# Side-chain substitutions in a nanobody against a bacterial isomerase

The target is an isomerase from Streptomyces termitum.

Target sequence: MPQIAVDHSAPLDRRGFALALHALLAEATGVPAAACTTRFRRVEEAFTGTGTAERAVAHVDIVLRYGRHDDAKRRISKAVLALLRGHLAPPGDARLSVEIRDFENSYVEG

Starting nanobody, numbered sequentially rather than by an antibody scheme: EVQLVESGGGVVQPGGSLRLSCVASRITLSDHPVAWYRQTPGNQRDWLATILTEDMKLYADSVKGRFTVSRDNAKNTVYLQMNSLRPEDTALYYCRDQDNGYWGQGTLVTVSS

Folding the sequences together gives this model.
Amino acid sequence: MPQIAVDHSAPLDRRGFALALHALLAEATGVPAAACTTRFRRVEEAFTGTGTAERAVAHVDIVLRYGRHDDAKRRISKAVLALLRGHLAPPGDARLSVEIRDFENSYVEG
Amino acid sequence: EVQLVESGGGVVQPGGSLRLSCVASRITLSDHPVAWYRQTPGNQRDWLATILTEDMKLYADSVKGRFTVSRDNAKNTVYLQMNSLRPEDTALYYCRDQDNGYWGQGTLVTVSS
Repeated sequence: MPQIAVDHSAPLDRRGFALALHALLAEATGVPAAACTTRFRRVEEAFTGTGTAERAVAHVDIVLRYGRHDDAKRRISKAVLALLRGHLAPPGDARLSVEIRDFENSYVEG
Repeated sequence: EVQLVESGGGVVQPGGSLRLSCVASRITLSDHPVAWYRQTPGNQRDWLATILTEDMKLYADSVKGRFTVSRDNAKNTVYLQMNSLRPEDTALYYCRDQDNGYWGQGTLVTVSS
């Protein structure tokens, strides 16, 4: 079942993003939105680029069951990136990123 | 000054329908993700629906199958068609342009028997 972690220092509409993200993943993968779990982790400090000024960040790490081609994962990642940008609250110049990975065969849930 | 204006709210009986409109001025919505939220007193705004692209429309489980989001680019307007309304749908409804983050003042929907 989809496991999502969001690391962010940028102000974010967490609840709105999580619910919209779960709906997006359901549309893109066919997995029910109710099967998705999103955890938010606050980034205390981030340095980007040359390090001369701290820039806000948000990174979304999505783990799905295997079996999708890279092209499909890239299309989903692009949609998630657009969704993430739209949930910045307020909008701002944050460094945003999204990655989709496959579960290893050792994955179990309780 | 950029404005989003919601309209179409009103009083309706359970099972009824309403169509909300979100009209933008001084910006073009045609390429923007637009989302609908609702809020009851004392609570956070709840996400309901997003038109992310013409081929990707997203819905919260609580409204999926009853609400439909759509866009009319010629009118610079995004719609929320609400069918099979229930008393729980009573709220102040907002649209949001996700590229700019602007909110309107909202339009009130009251569903009462």

All structures and binding changes described here are computational predictions, not experimental observations.

## Design 1

Nanobody L52, in CDR2, packs against target A79, while D99, in CDR3, grazes target R85. What do L52Y and D99E do together?

Prediction: The pair is strongly deleterious, so the starting nanobody remains the template for further substitutions. No reliable pose emerges. Tyrosine may crowd the target helix, but its effect is not isolated.

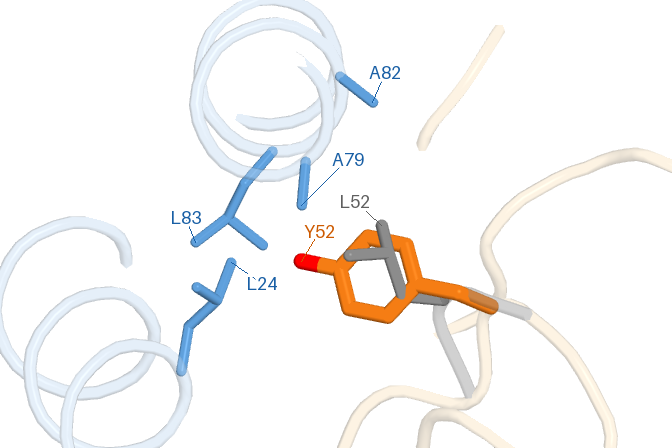
L52Y on the template's pose, with the old side chain gray, the new one orange and target L24, A79, A82 and L83 blue. Only one of the repeated predictions is pictured each time, with dashes for its possible hydrogen bonds; the discussion ignores those that don't recur across predictions.

## Design 2

L52W replaces the same leucine, and N100M replaces a CDR3 residue that brushes target P91. How does this combination fare?

Prediction: It is strongly deleterious and is dropped. The nanobody cannot be placed with confidence, possibly because the large indole ring lacks room.

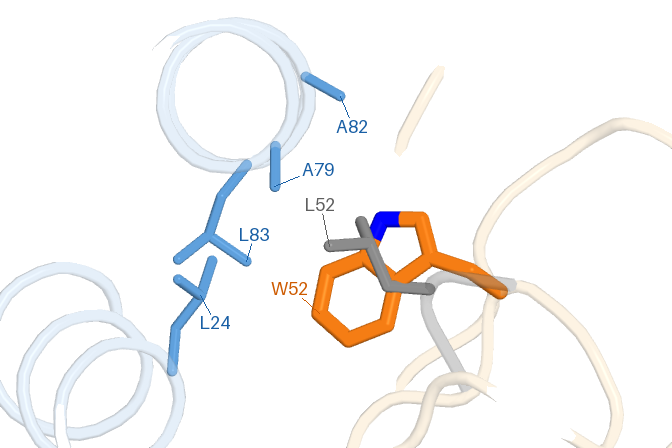
L52W on the template's pose, near target L24, A79, A82 and L83.

## Design 3

In CDR2, L58 rests on target A23, L24 and E27, while Y59 skims A23. What follows from L58M and Y59W?

Prediction: The effect is strongly deleterious, and the template stands. With no dependable pose, contacts cannot show which substitution is responsible.

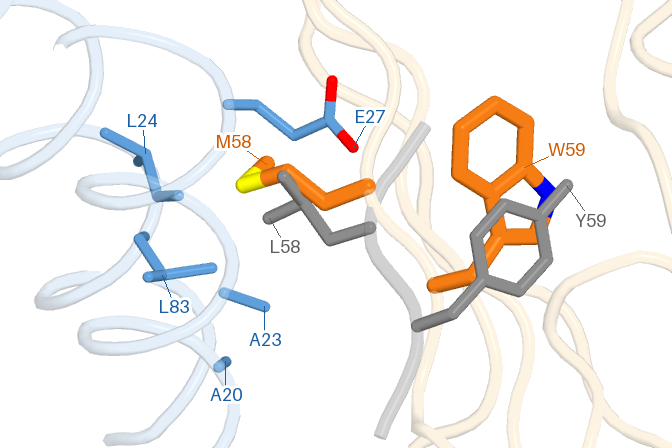
L58M and Y59W with target A20, A23, L24, E27 and L83.

## Design 4

What happens when L52F alone replaces the leucine against target A79?

Prediction: Phenylalanine is strongly deleterious, so leucine stays. The binding geometry becomes uncertain. This single substitution suggests that a rigid aromatic ring fits poorly here, consistent with designs 1 and 2.

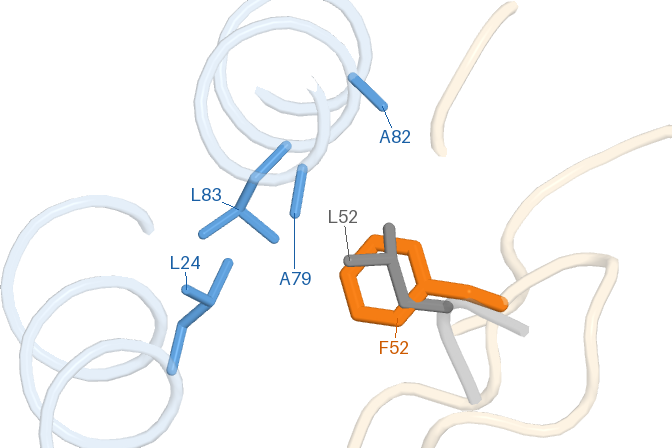
L52F on the template's pose, near target L24, A79, A82 and L83.

## Design 5

L58F puts a ring where leucine meets target A23, L24 and E27. What is the effect?

Prediction: L58F is strongly deleterious and is discarded. No convincing complex results. Both residues are hydrophobic, so the likely problem is size or shape against this helix.

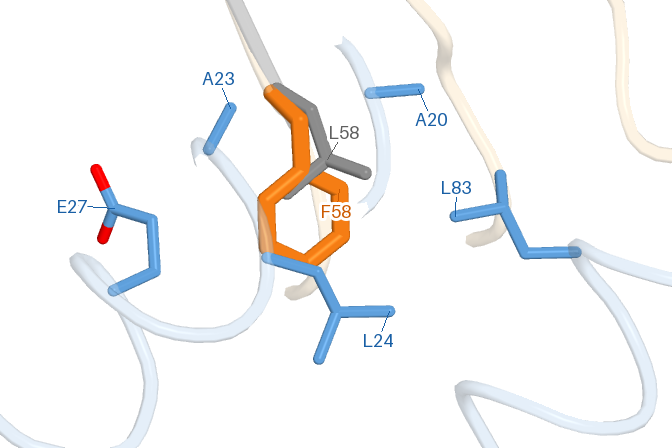
L58F on the template's pose, near target A23, L24 and E27.

## Design 6

In CDR3, R96 hydrogen-bonds to the backbone of target G86, and D99 grazes target R85. How do R96M and D99E compare?

Prediction: Together they are neutral, and neither is kept. The pose shifts, with M96 packing on G86 and E99 making a backbone hydrogen bond to R85. Nanobody P33 gains packing on target A82, and framework Y37 bonds to the G86 backbone and packs on target H87, while nanobody M56 leaves target L24. Gains and losses may cancel.

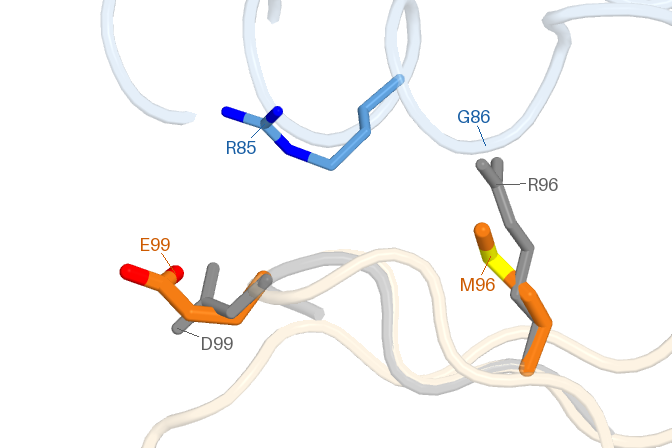
R96M and D99E near target R85 and G86, with the template laid onto the new pose.

## Design 7

CDR2 residues L52 and M56 contact target A79 and L24, respectively. What comes of L52I with M56R?

Prediction: This strongly deleterious pair is left behind. It has no trustworthy pose. Either isoleucine's branching near the backbone or a charge beside L24 could be responsible.

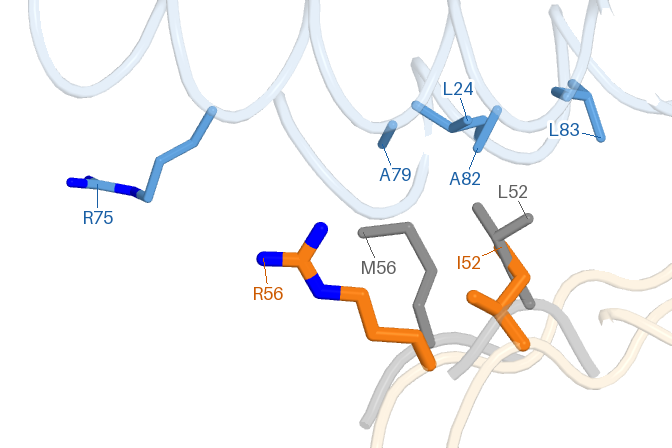
L52I and M56R on the template's pose, near target L24, R75 and A79.

## Design 8

L52G removes the side chain against target A79, and L58E replaces the one against target A23, L24 and E27. What results?

Prediction: The combination is strongly deleterious, and both leucines remain. The pose is unresolved. Glycine offers little packing and glutamate might repel E27, but these effects cannot be separated.

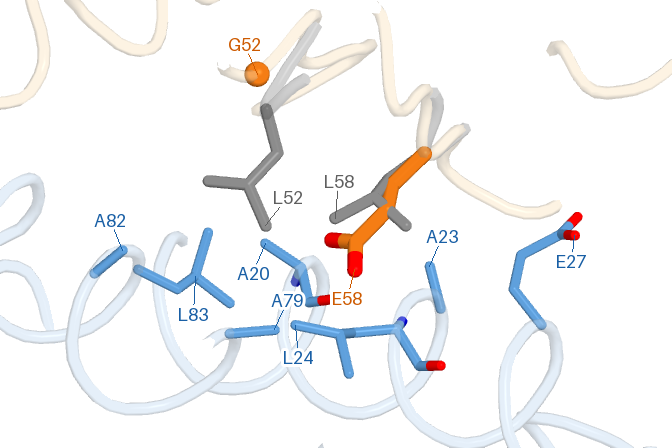
L52G and L58E on the template's pose, near target A23, L24, E27 and A79.

## Design 9

Nanobody N100 scarcely reaches target P91. What does N100S do?

Prediction: It is neutral, leaving the template unchanged. Serine stays just as marginal to P91, which probably explains why exchanging these polar residues matters little.

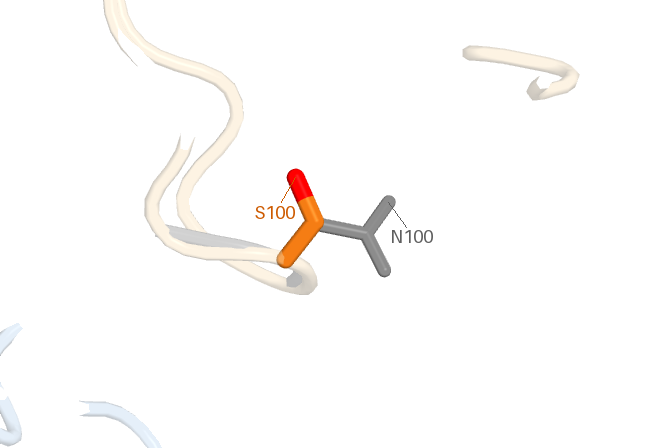
N100S, with no target residue close enough to draw.

## Design 10

In CDR3, Q98 packs on target G86 and hydrogen-bonds to target H87, while G101 brushes target P91. How do Q98R and G101A fare?

Prediction: The pair is beneficial and enters the template. R98 packs on target R85 despite their like charges, and A101 packs on P91. Nanobody R96 loses its bond to the G86 backbone. The new packing may outweigh these costs, though neither substitution can be credited alone.

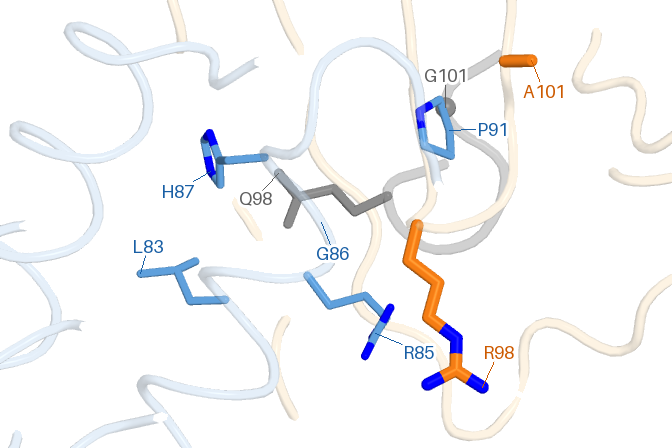
Q98R and G101A with target R85, G86, H87 and P91.

## Design 11

In the new template, L52 lies against target L24, A82 and L83. What is the effect of L52V?

Prediction: Valine is strongly deleterious and is not adopted. It contacts target R75 instead, suggesting that it is too short to hold the hydrophobic patch.

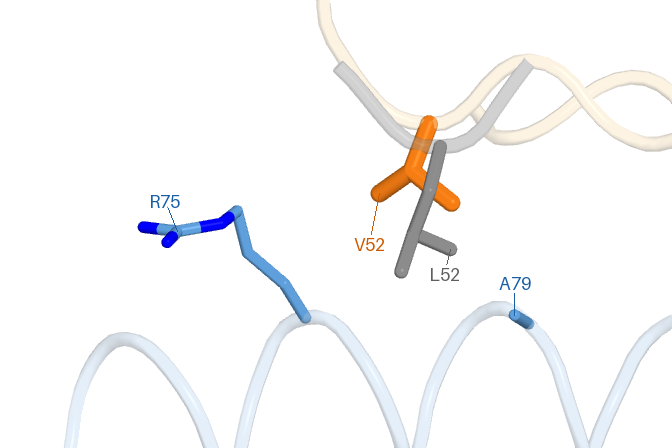
L52V near target R75 and A79, with the template laid onto the new pose.

## Design 12

P33, in CDR1, makes only glancing contact with target A82. What does P33I bring?

Prediction: The result is strongly deleterious, so proline stays. I33 packs on target K78 and A79, but the pose moves. Nanobody Y37 loses its hydrogen bond to target D13, and nanobody L58 leaves target A23. The local gain seems to disturb the wider interface.

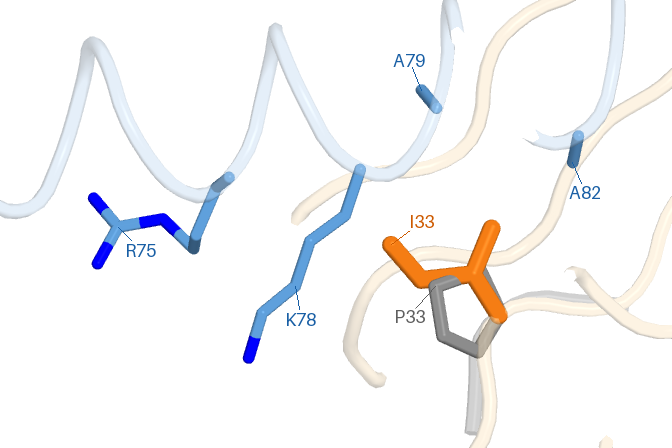
P33I near target K78, A79 and A82, with the template laid onto the new pose.

## Design 13

Nanobody R98 lies against the similarly charged target R85. How does R98Y compare?

Prediction: Tyrosine is deleterious, and arginine is retained. Y98 packs on target L83, G86 and H87, and nanobody L58 also reaches L83. However, nanobody Y37 loses its bond to target D13, which may cost more than this packing returns.

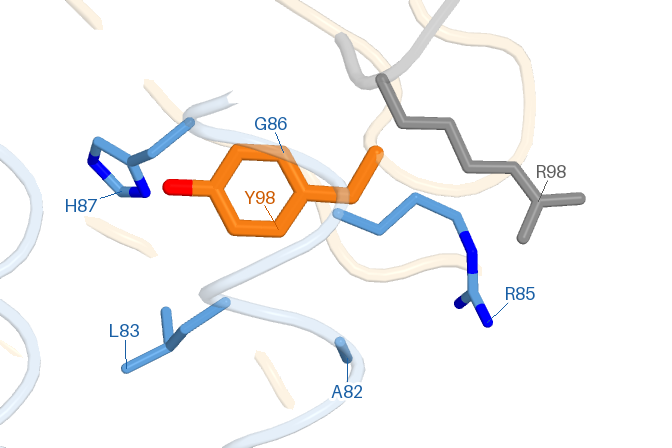
R98Y with target L83, R85, G86 and H87.

## Design 14

What happens when L52G alone removes the side chain touching target L24, A82 and L83?

Prediction: The substitution is strongly deleterious and is rejected. No credible pose remains. Lost hydrophobic packing is a likely cause, perhaps compounded by a more flexible CDR2.

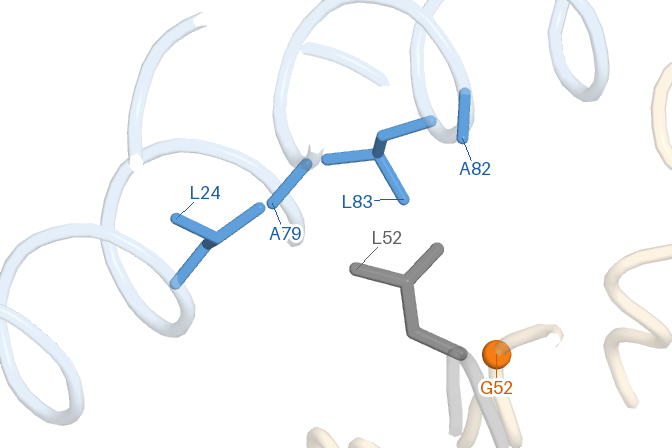
L52G on the template's pose, near target L24, A79, A82 and L83.

## Design 15

CDR3 residues D99 and N100 both sit at the fringe of target P91. What do D99N and N100S do together?

Prediction: They are beneficial, and both join the template. Each still only grazes P91, so contacts do not explain the gain. The neutral N100S design hints that removing the charge at 99 matters, but it used an earlier template.

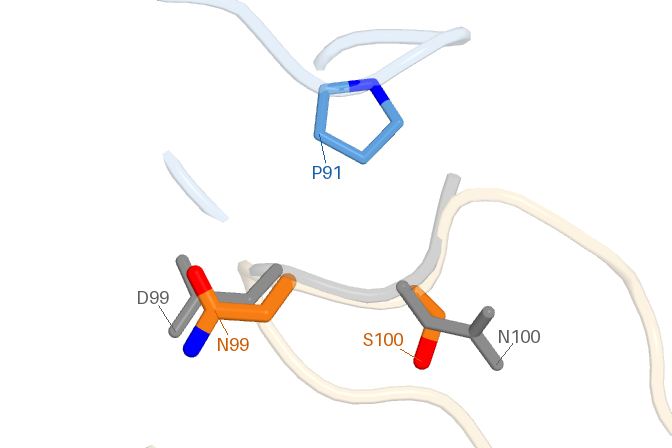
D99N and N100S with target P91.

## Design 16

Nanobody L52 meets target L24, A82 and L83, while L58 now meets target A23 and L24. What follows from L52E and L58I?

Prediction: Together they are strongly deleterious, and the template holds. The nanobody's placement becomes unreliable. Burying a carboxylate among nonpolar residues is probably costly, although isoleucine's shape may also contribute.

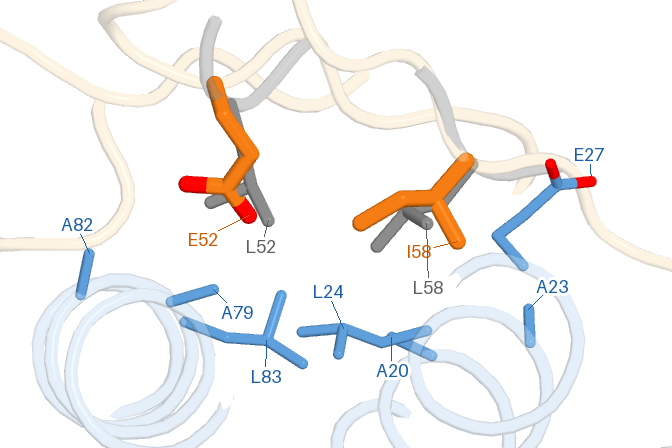
L52E and L58I on the template's pose, near target A23, L24, A82 and L83.

## Design 17

R98L replaces the arginine alongside target R85 with a shorter, uncharged residue. How does it fare?

Prediction: Leucine is strongly deleterious here, so R98 stays. L98 packs on target G86, nanobody R96 bonds to the backbones of target G86 and L88, and framework W47 gains target A23. As with tyrosine, nanobody Y37 loses its bond to target D13, suggesting that arginine supports a more favorable overall seating.

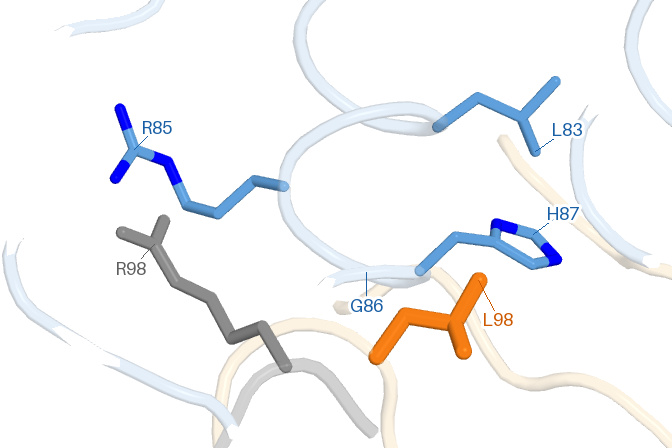
R98L with target L83, R85, G86 and H87.

## Design 18

What does P33R do in place of the CDR1 proline that skims target A82?

Prediction: It is strongly deleterious and is set aside, with no clear pose to inspect. Since isoleucine also fares poorly, proline's compactness or backbone restraint may be important.

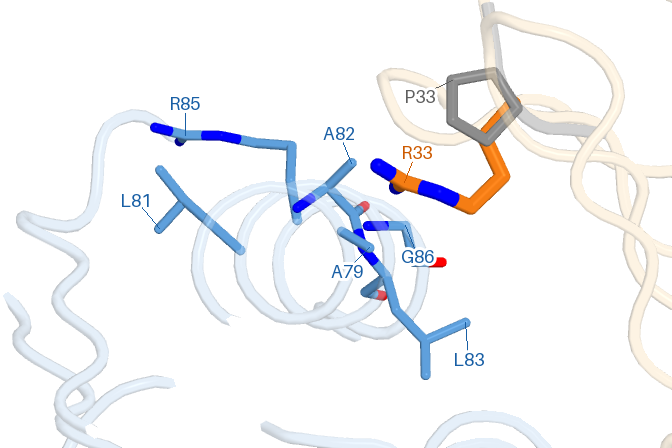
P33R on the template's pose, near target A79, A82 and R85.

## Design 19

L52M puts an unbranched side chain where leucine contacts target L24, A82 and L83. What is the outcome?

Prediction: Methionine is beneficial and is carried forward. It packs on target A79 and L83, nanobody P33 settles against target A82, and nanobody M56 moves from target L24 to E27. A flexible, hydrophobic chain may follow this surface better than branched or aromatic ones.

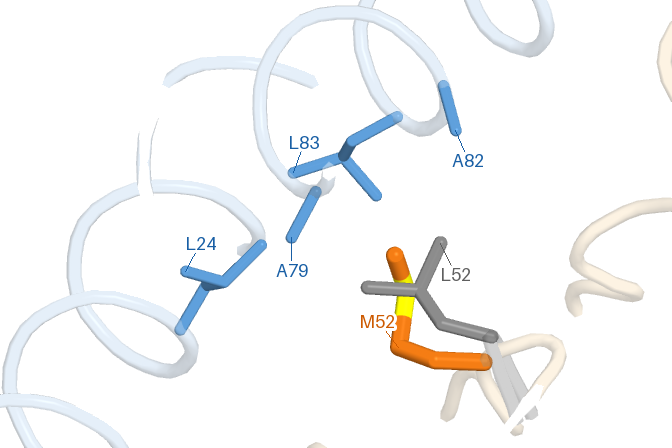
L52M with target L24, A79, A82 and L83.

## What the target wants from a binder

The best design overall is design 19, carrying L52M, Q98R, D99N, N100S and G101A. Together these substitutions are predicted to be strongly beneficial relative to the start, and the interface is modelled with confidence.

Final sequence: EVQLVESGGGVVQPGGSLRLSCVASRITLSDHPVAWYRQTPGNQRDWLATIMTEDMKLYADSVKGRFTVSRDNAKNTVYLQMNSLRPEDTALYYCRDRNSAYWGQGTLVTVSS

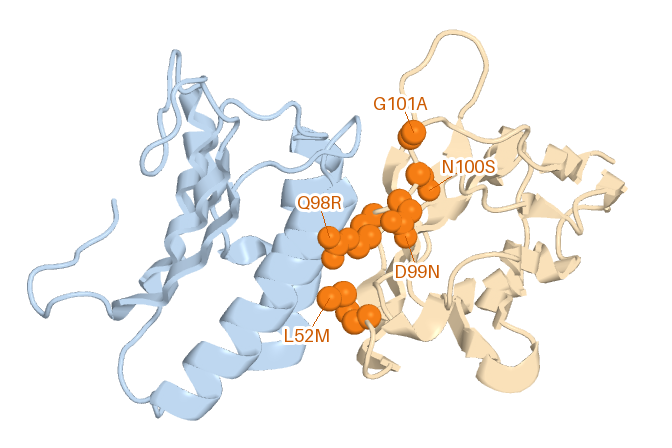
The whole final complex, with the target pale blue, the nanobody pale orange and the side chains of L52M, Q98R, D99N, N100S and G101A as orange spheres.

The predictions favor closely fitted nonpolar side chains against the target's helices. In CDR2, methionine at 52 covers target A79 and L83, leucine at 58 covers target A23, L24 and E27, and M56 also touches E27. In CDR1, proline at 33 suits target A82.

The framework contributes too, although no design tests it. W47 packs on target L19 and A20, D46 forms a salt bridge with target R15, and Y37 hydrogen-bonds to target D13 and H87.

In CDR3, the predictions favor arginine over tyrosine or leucine at 98, even beside target R85. They also favor N99, S100 and A101, whose benefits appear only in paired substitutions.

The predictions argue against aromatic rings at 52 or 58, short side chains at 52, and isoleucine or arginine at 33. Charges at 52, 56 and 58 look unfavorable as well, though that evidence comes only from pairs. Added local contacts are not predicted to help in any design that loses the bond between nanobody Y37 and target D13.